# Tuning a minibinder against the phosphatase KdsC

The target is KdsC, the bacterial 3-deoxy-D-manno-octulosonate 8-phosphate phosphatase, and the binder is a 75-residue miniprotein.

Target sequence: MGDEMTKLKIPKSIKYIISDFDGIITDNCVYVDNNLNATRKINFKDMIGLSRLKKAGIEIIFVSGEKNAIIDMLTDRFHLAENHQNIRVKIDVLKDIISRYNLKDNEYLYMGDDINDLECLEYSKIKITVPNAVNRIKKIKKIQITNAQGGDGAFREVADCLLNL

Starting binder: MSEDDELEFLLSNEDGTEAVYVTAEADDAEEALDILIDLAEDFGWDIGVEPNEGASSEEARRAVRRARRRLRRRR

Predicted structure:
């Protein structure tokens, strides 16, 4: 028995995707070795999504409460305009981005999965989370939830929807 | 079953204090390797590849062998 998958509703006016990294691009799991070094896991299909969005002129900005070398790597490789790491108060960064790029409410979307994204998600007209997000986030009014899990195609799903693929 | 067709790249800095796993389907393996080699090289990181954990398909095993050959030739 196949249910129809929920289809994301993303306006074609979107020019910017502003997103958390962990829990959206990663599965939000941290793999720790005996020396307490932490490793993250991402899926290449989400990197394809990022590549396709950039080729179509859509900007992507990561806003993370942590610091990750992979964020800098992706920013450099795909020529993202900026990233923000070690951020305690993400809403201030989001408002700064909106102001600097003169973005209207229908020209950006925000993706996040945990409490530190709550203010940004509530502020944003187009707001998207993932099935593996904390329940509080999934209860936000008008939030959309991807069918794919964070770290396993969620970002690709948003990309494909926006690019009509 | 689609997990059987996946491989796993590991990018890590020289002393192993930071790393990332990148999973990819066998059909994407060459494109993934092109991008990940450039990333590793630009940041001075090491790169390796294995079949994804668990049973692996012949496609995934062939993709890993090809990727390992490319990585050995990079010197």
């Amino acid at each position: 028995m196949g249910d129809e998958m929920t289809k994301l509703k993303i306006p074609k006016s979107i020019k910017y995707i502003i997103s958390d990294f962990d829990g959206i691009i990663t599965d939000n799991c941290v793999y720790v070795d005996n020396n307490l070094n932490a490793t993250r896991k991402i899926n290449f299909k989400d990197m394809i999504g990022l590549s396709r969005l950039k080729k179509a002129g859509i900007e992507i900005i990561f806003v993370s409460g942590e610091k990750n070398a992979i964020i800098d790597m992706l920013t450099d490789r795909f020529h993202l305009a900026e990233n923000h790491q070690n951020i305690r108060v993400k809403i201030d960064v989001l408002k700064d981005i909106i102001s600097r790029y003169n973005l209207k409410d229908n020209e950006y979307l925000y993706m996040g999965d945990d409490i530190n994204d709550l203010e940004c998600l509530e502020y944003s007209k187009i707001k998207i989370t993932v099935p593996n997000a904390v329940n509080r986030i999934k209860k936000i009014k008008k939030i959309q939830i991807t069918n794919a899990q964070g770290g396993d195609g969620a970002f690709r799903e948003v990309a494909d929807c926006l690019l009509n693929l | 079953m689609s997990e059987d067709d996946e491989l796993e790249f590991l990018l890590s800095n020289e002393d192993g204090t930071e790393a990332v796993y990148v999973t990819a389907e066998a059909d994407d393996a060459e494109e993934a390797l092109d991008i990940l080699i450039d990333l590793a090289e630009d940041f001075g990181w090491d790169i390796g590849v294995e079949p994804n954990e668990g049973a692996s398909s012949e496609e995934a095993r062939r993709a890993v062998r090809r990727a390992r050959r490319r990585l050995r030739r990079r010197r």

The target site combines a strand, Asn37 to Asn43, with a helical surface that includes Phe44, Met47, Ala69, Met73 and Arg77. The binder's second strand pairs with the target strand, while its first helix lies against the helical surface.

All structures and binding outcomes here are computed, and none is measured. Each design mutates the working design, meaning the best binder so far.

## F43N

Q: Is predicted binding gained or reduced with F43N?

A: Gained. Phe43, in the binder's helix, rests on target Asp72 and Met73, whereas Asn43 keeps only Met73. Binder Ile35 leaves target Arg77, and binder Asp42 no longer sits near the like-charged target Asp76. A small polar residue may suit this acidic edge, and easing the repulsion may help. F43N enters the working design.

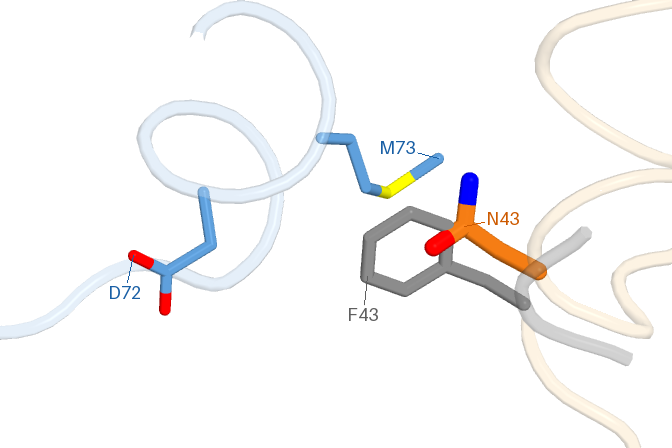
F43N beside target Asp72 and Met73, with the old side chain gray, the new one orange and target residues blue. Dashes in these pictures mark polar contacts in a single prediction; the text goes by what most predictions agree on, which may be fewer bonds.

## W45F

Q: How would W45F change the binder's modelled engagement with the target?

A: It weakens engagement greatly. The binder's loop residue Trp45 lies against target Ala69 and Met73, and with phenylalanine no reliable bound structure emerges. The smaller ring may cover too little of this nonpolar patch. Trp45 stays.

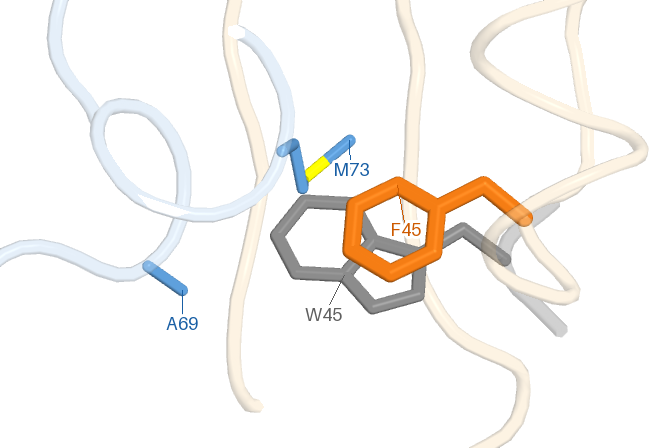
W45F with target Ala69 and Met73.

## I35G

Q: After I35G, is the binder expected to attach better than before?

A: No, it attaches far less well. Ile35, in the binder's helix, leans on target Phe44, but glycine makes no lasting contact. Binder Ala24 and Asp28 lose Phe44 too. Glycine probably leaves a gap and loosens the helix, and it is not kept.

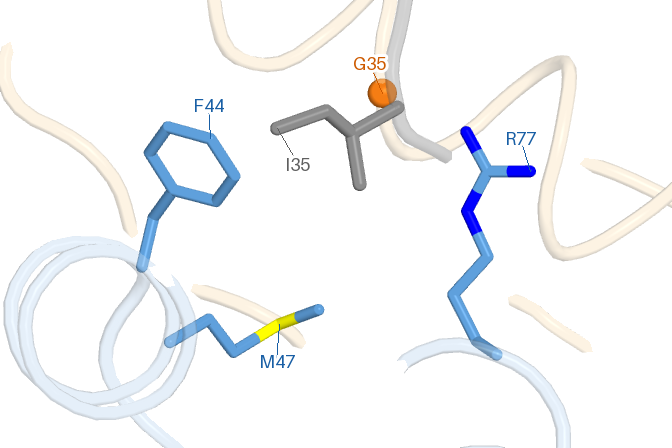
I35G with target Phe44, Met47 and Arg77.

## E18D

Q: What consequence does E18D have for predicted binding?

A: Essentially none. Glu18, on the binder's strand, only grazes target Ala69 in the working design, as does the shorter aspartate. With the charge preserved and so little contact, length seems to matter little. Glu18 remains.

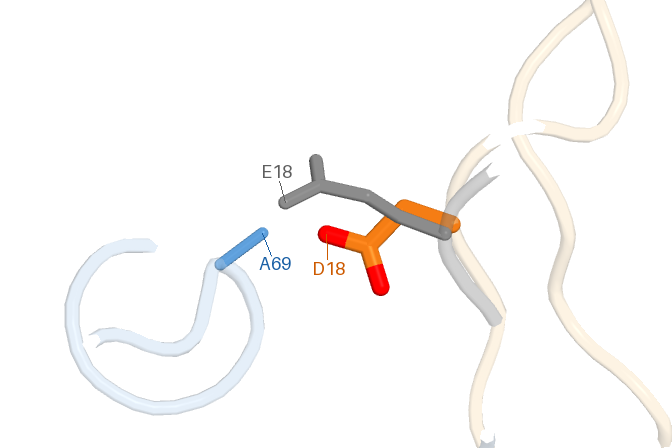
E18D with target Ala69.

## T23S and L39V

Q: Is computed binding gained or reduced with T23S and L39V together?

A: Reduced. On the binder's strand, Thr23 touches target Lys41 and hydrogen-bonds to target Asn43 and the Ile42 backbone. Serine retains only the backbone pairing with target Ile42 and Phe44. In the binder's helix, Val39 meets target Met73 and Arg77 as leucine does, and Ile35 regains Arg77. Either the lost threonine contacts or valine's poorer fit in helices could be responsible. Neither mutation is kept.

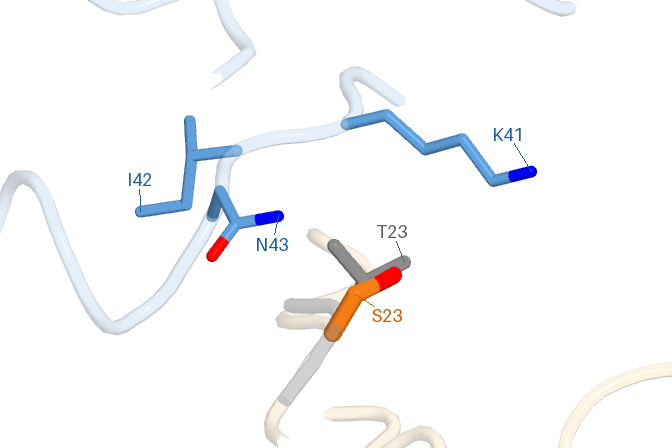
T23S with target Lys41, Ile42 and Asn43.

## Y21T

Q: How would Y21T change predicted engagement?

A: It leaves engagement about the same. Binder Tyr21 lies over target Thr39 and Lys41. Threonine gives up Thr39 but preserves Lys41 and the backbone bonds to target Arg40 and Ile42, while binder Val22 picks up target Met47. The strand pairing appears to matter more than the ring. The working design keeps Tyr21.

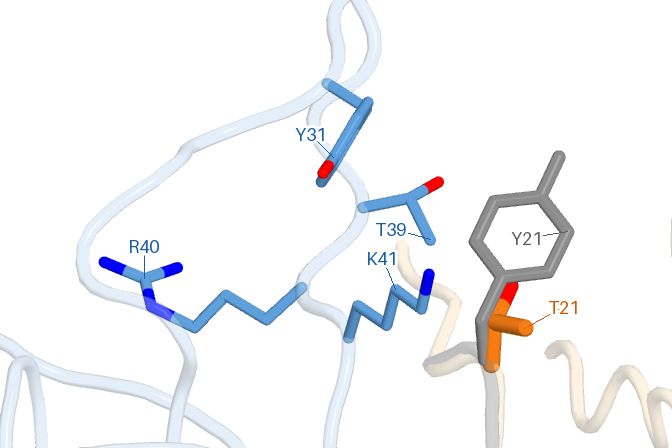
Y21T with target Tyr31, Thr39, Arg40 and Lys41.

## I35L

Q: With I35L, does the modelled binder attach any better?

A: No, about as before. Like isoleucine, binder Leu35 contacts target Phe44, and it also reaches target Phe78. Binder Val20 adds a backbone hydrogen bond to target Thr39, and binder Val22 meets target Met47. These extra contacts bring no clear benefit, so leucine is not adopted.

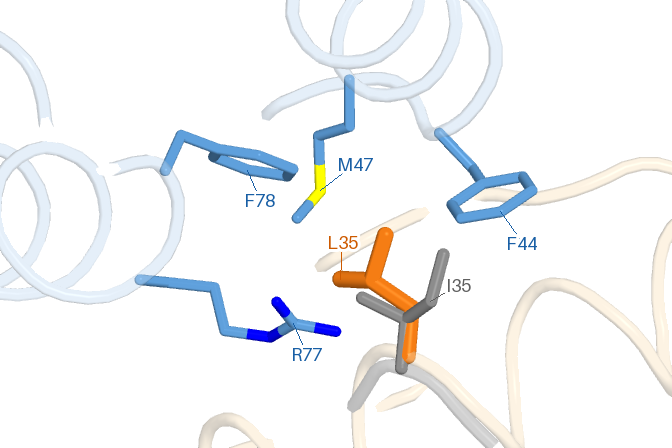
I35L with target Phe44, Met47, Arg77 and Phe78.

## V22L

Q: What does V22L do to predicted binding?

A: Binding becomes much weaker. Val22 points from the binder's strand onto target Ile42 and Phe44, and with leucine the complex cannot be modelled with confidence. Valine's compact, branched shape favors strands and probably fits this space closely. Val22 stays.

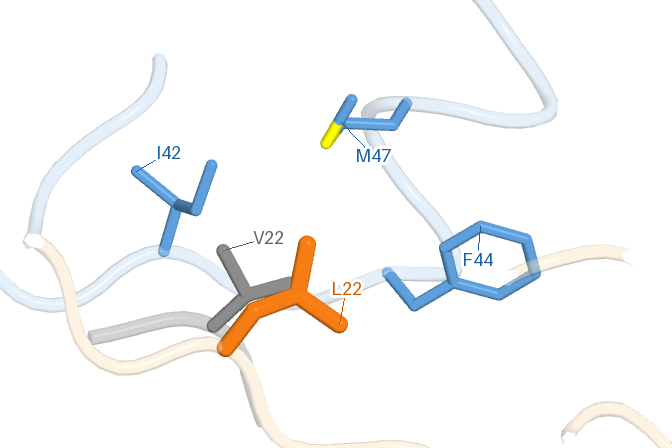
V22L with target Ile42, Phe44 and Met47.

## A19L

Q: Is expected binding gained or reduced with A19L?

A: Sharply reduced. Ala19, on the binder's strand, only brushes target Ala38, Thr39 and Arg40, yet the leucine variant has no dependable placement. Such light contacts do not explain the loss, though a bulky side chain might crowd the paired strands. Ala19 is retained.

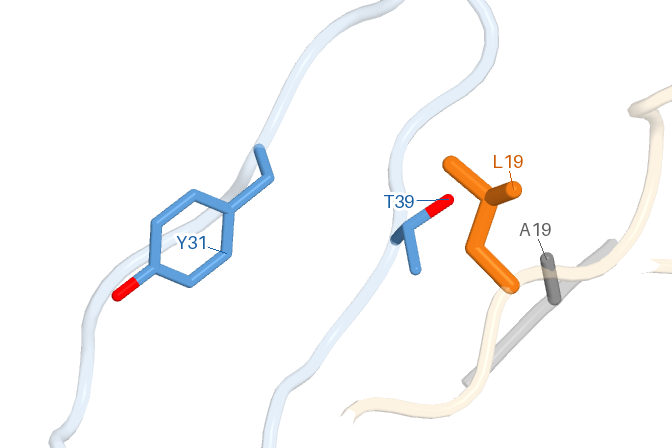
A19L, laid onto the earlier design's pose, with target Tyr31 and Thr39.

## I35T

Q: How would I35T change computed engagement?

A: It strengthens engagement. Binder Thr35 sits against target Phe44 just as isoleucine does. Elsewhere, binder Tyr21 reaches target Tyr31, binder Val20 bonds through its backbone to target Thr39, and binder Glu6 approaches the like-charged target Asp152.

The contacts do not fully explain the gain, since the Val20 bond also appears with leucine. Taken together, glycine, leucine and threonine suggest that this position needs a side chain against Phe44, but not a large greasy one. I35T joins F43N in the working design.

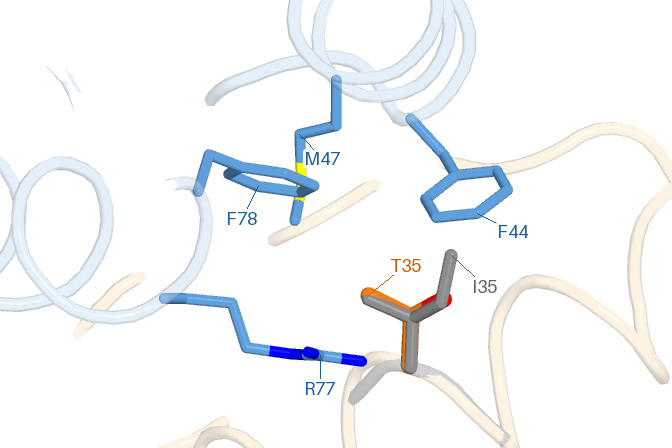
I35T with target Phe44, Met47, Arg77 and Phe78.

## E25K and A32P

Q: After E25K and A32P, is the binder predicted to attach better?

A: No, it attaches much less well. Glu25, on the binder's strand, skims target Lys45, and Ala32, in its helix, touches target Phe44. The double mutant yields no trustworthy complex. Lysine could repel Lys45 and proline could distort the helix, but their effects cannot be separated. Both are dropped.

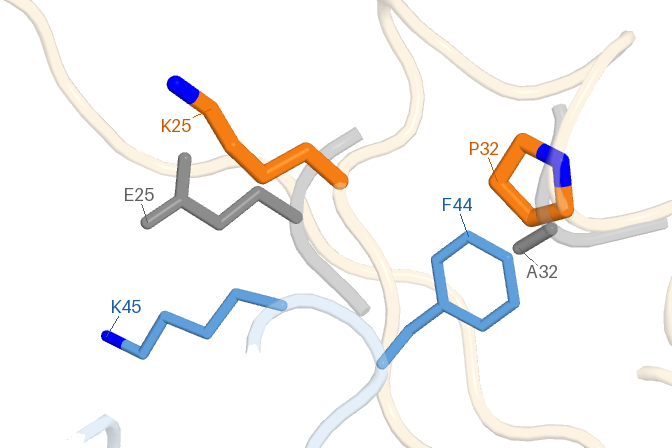
A32P and E25K with target Phe44 and Lys45.

## T17S

Q: What consequence does T17S have for modelled binding?

A: Practically none. In the binder's loop, threonine and serine both make only glancing contact with target Asn37, so the methyl group seems dispensable. The working design keeps Thr17.

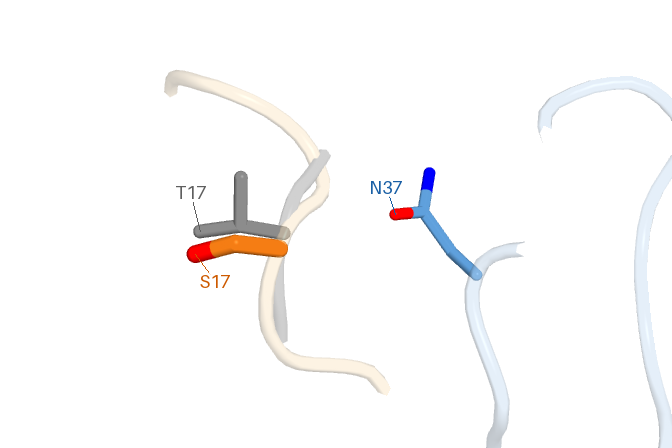
T17S with target Asn37.

## V22A and D28E

Q: Is predicted binding gained or reduced with V22A and D28E?

A: Greatly reduced. Binder Val22 covers target Ile42 and Phe44, and Asp28, in the binder's helix, also touches Phe44. After the mutations, no convincing bound arrangement is found. Alanine may underfill a space that leucine also fails to suit, although the longer glutamate could contribute. Neither carries forward.

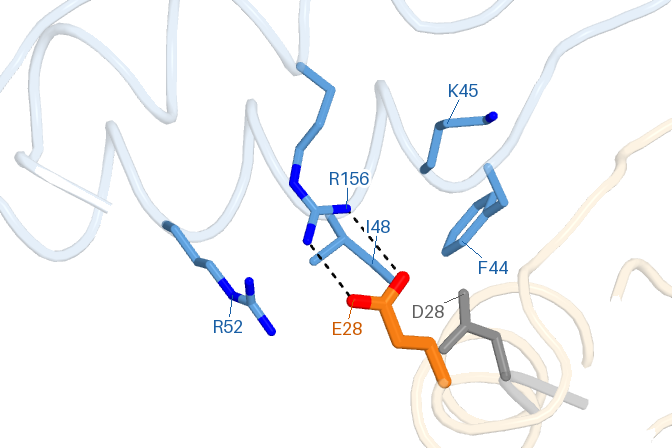
D28E with target Phe44, Lys45, Ile48, Arg52 and Arg156.

## T23Y

Q: How would T23Y change the expected engagement?

A: It weakens engagement. Binder Tyr23 keeps the contact with target Lys41 and the backbone pairing, but lacks threonine's additional hydrogen bonds to target Ile42 and Asn43. Binder Glu8 loses its salt bridge to Lys41, and binder Ala19 and Val20 lose backbone bonds to target Thr39.

Binder Ala19 now rests on Thr39 and Glu18 bonds to target Ala69, but these gains apparently fall short. As the serine design also suggests, threonine's branched, polar shape may suit this spot. Thr23 stays.

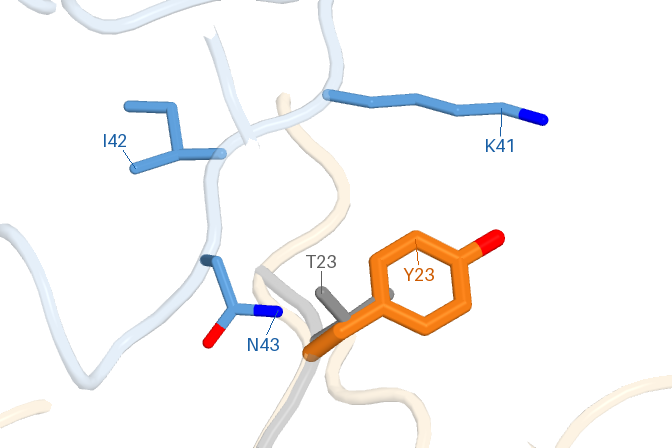
T23Y with target Lys41, Ile42 and Asn43.

## T17S and L39F

Q: With T17S and L39F, does the binder attach better in the prediction?

A: No, it attaches less well. Binder Ser17 brushes target Ala38 as well as Asn37. Binder Phe39 adds target Leu74 to leucine's partners, Met73 and Arg77, but binder Trp45 loses target Ala69 and binder Tyr21 loses target Tyr31. Because T17S alone is neutral, L39F is the likelier cause, perhaps because its rigid ring shifts the neighboring packing. Both are set aside.

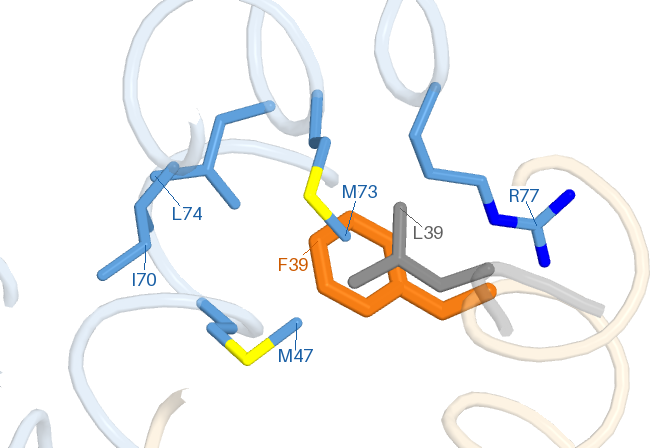
L39F with target Met47, Ile70, Met73, Leu74 and Arg77.

## L36Y

Q: What consequence does L36Y have for computed binding?

A: Binding becomes far weaker. Leu36, in the binder's helix, rests on target Met47, while tyrosine contacts target Phe44 instead. Its large ring and hydroxyl probably fit poorly where leucine meets the nonpolar methionine. Leu36 remains.

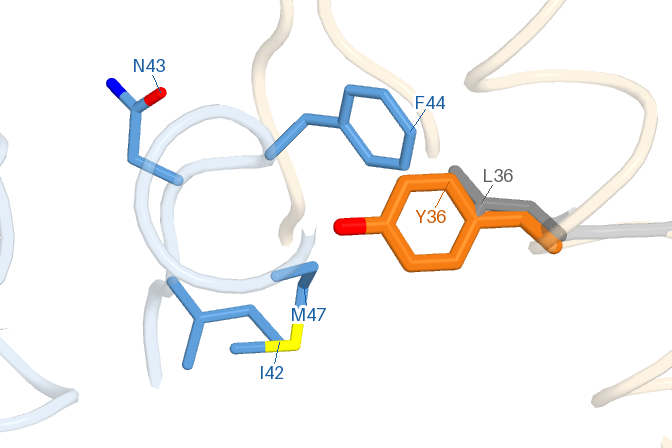
L36Y with target Ile42, Asn43, Phe44 and Met47.

## Y21E and L39M

Q: Is modelled binding gained or reduced with Y21E and L39M?

A: Gained. Binder Glu21 gives up tyrosine's contacts with target Tyr31 and Thr39, keeps the backbone pairing, and forms a salt bridge with target Lys41 as binder Glu8 loses its own. Binder Met39 retains target Met73 and Arg77 and extends to Met47 and Leu74, plausibly because it bends where phenylalanine cannot.

Binder Thr17 pairs with the backbone of target Ala38, and binder Glu18 touches and bonds to target Ala69. Binder Ala19 loses its bond to target Thr39, and binder Glu6 moves away from target Asp152. Neither mutation is tested alone, so the credit goes to the pair, and both are kept.

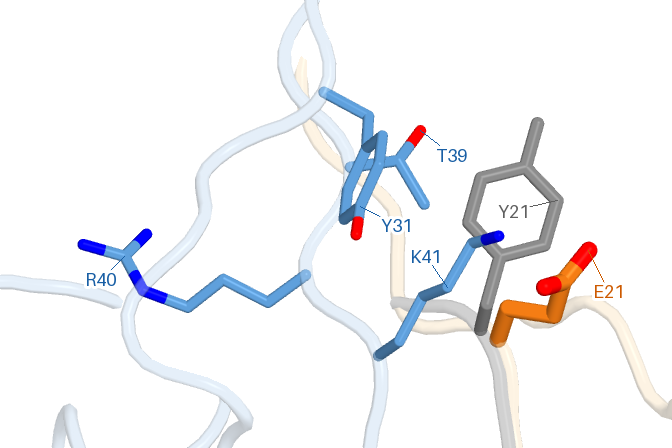
Y21E with target Tyr31, Thr39, Arg40 and Lys41.

## The final design

The best design overall carries Y21E, I35T, L39M and F43N. Its modelled interface is confident, and its predicted binding is far better than the starting binder's.

Final binder: MSEDDELEFLLSNEDGTEAVEVTAEADDAEEALDTLIDMAEDNGWDIGVEPNEGASSEEARRAVRRARRRLRRRR

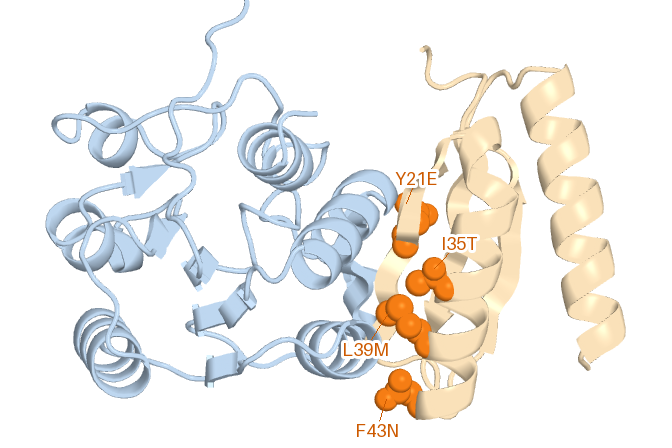
The final complex, with the target pale blue, the binder pale orange and side chains that differ from the start as orange spheres.

## What this target wants

The predictions favor a binder whose residues 17 to 23 pair backbone to backbone with target Ala38 through Phe44. Along that stretch, they prefer a small alanine at 19, valine at 22 against target Ile42 and Phe44, and threonine at 23. Binder positions 17, 18 and 21 tolerate the substitutions tried singly, and an acid at 21 can pair with target Lys41.

On the helical surface, the predictions favor fit over bulk. The binder does best with threonine at 35 against target Phe44, leucine at 36 on Met47, and tryptophan at 45 over Ala69, Ile70 and Met73. A small polar residue suits 43, and flexible methionine at 39 is favored in combination with Glu21.

The changes to avoid are added bulk at binder positions 19, 22, 23 and 36, a smaller ring at 45 and glycine at 35. Alanine at 22, proline at 32 and valine or phenylalanine at 39 are also suspect, though each is seen only alongside another mutation.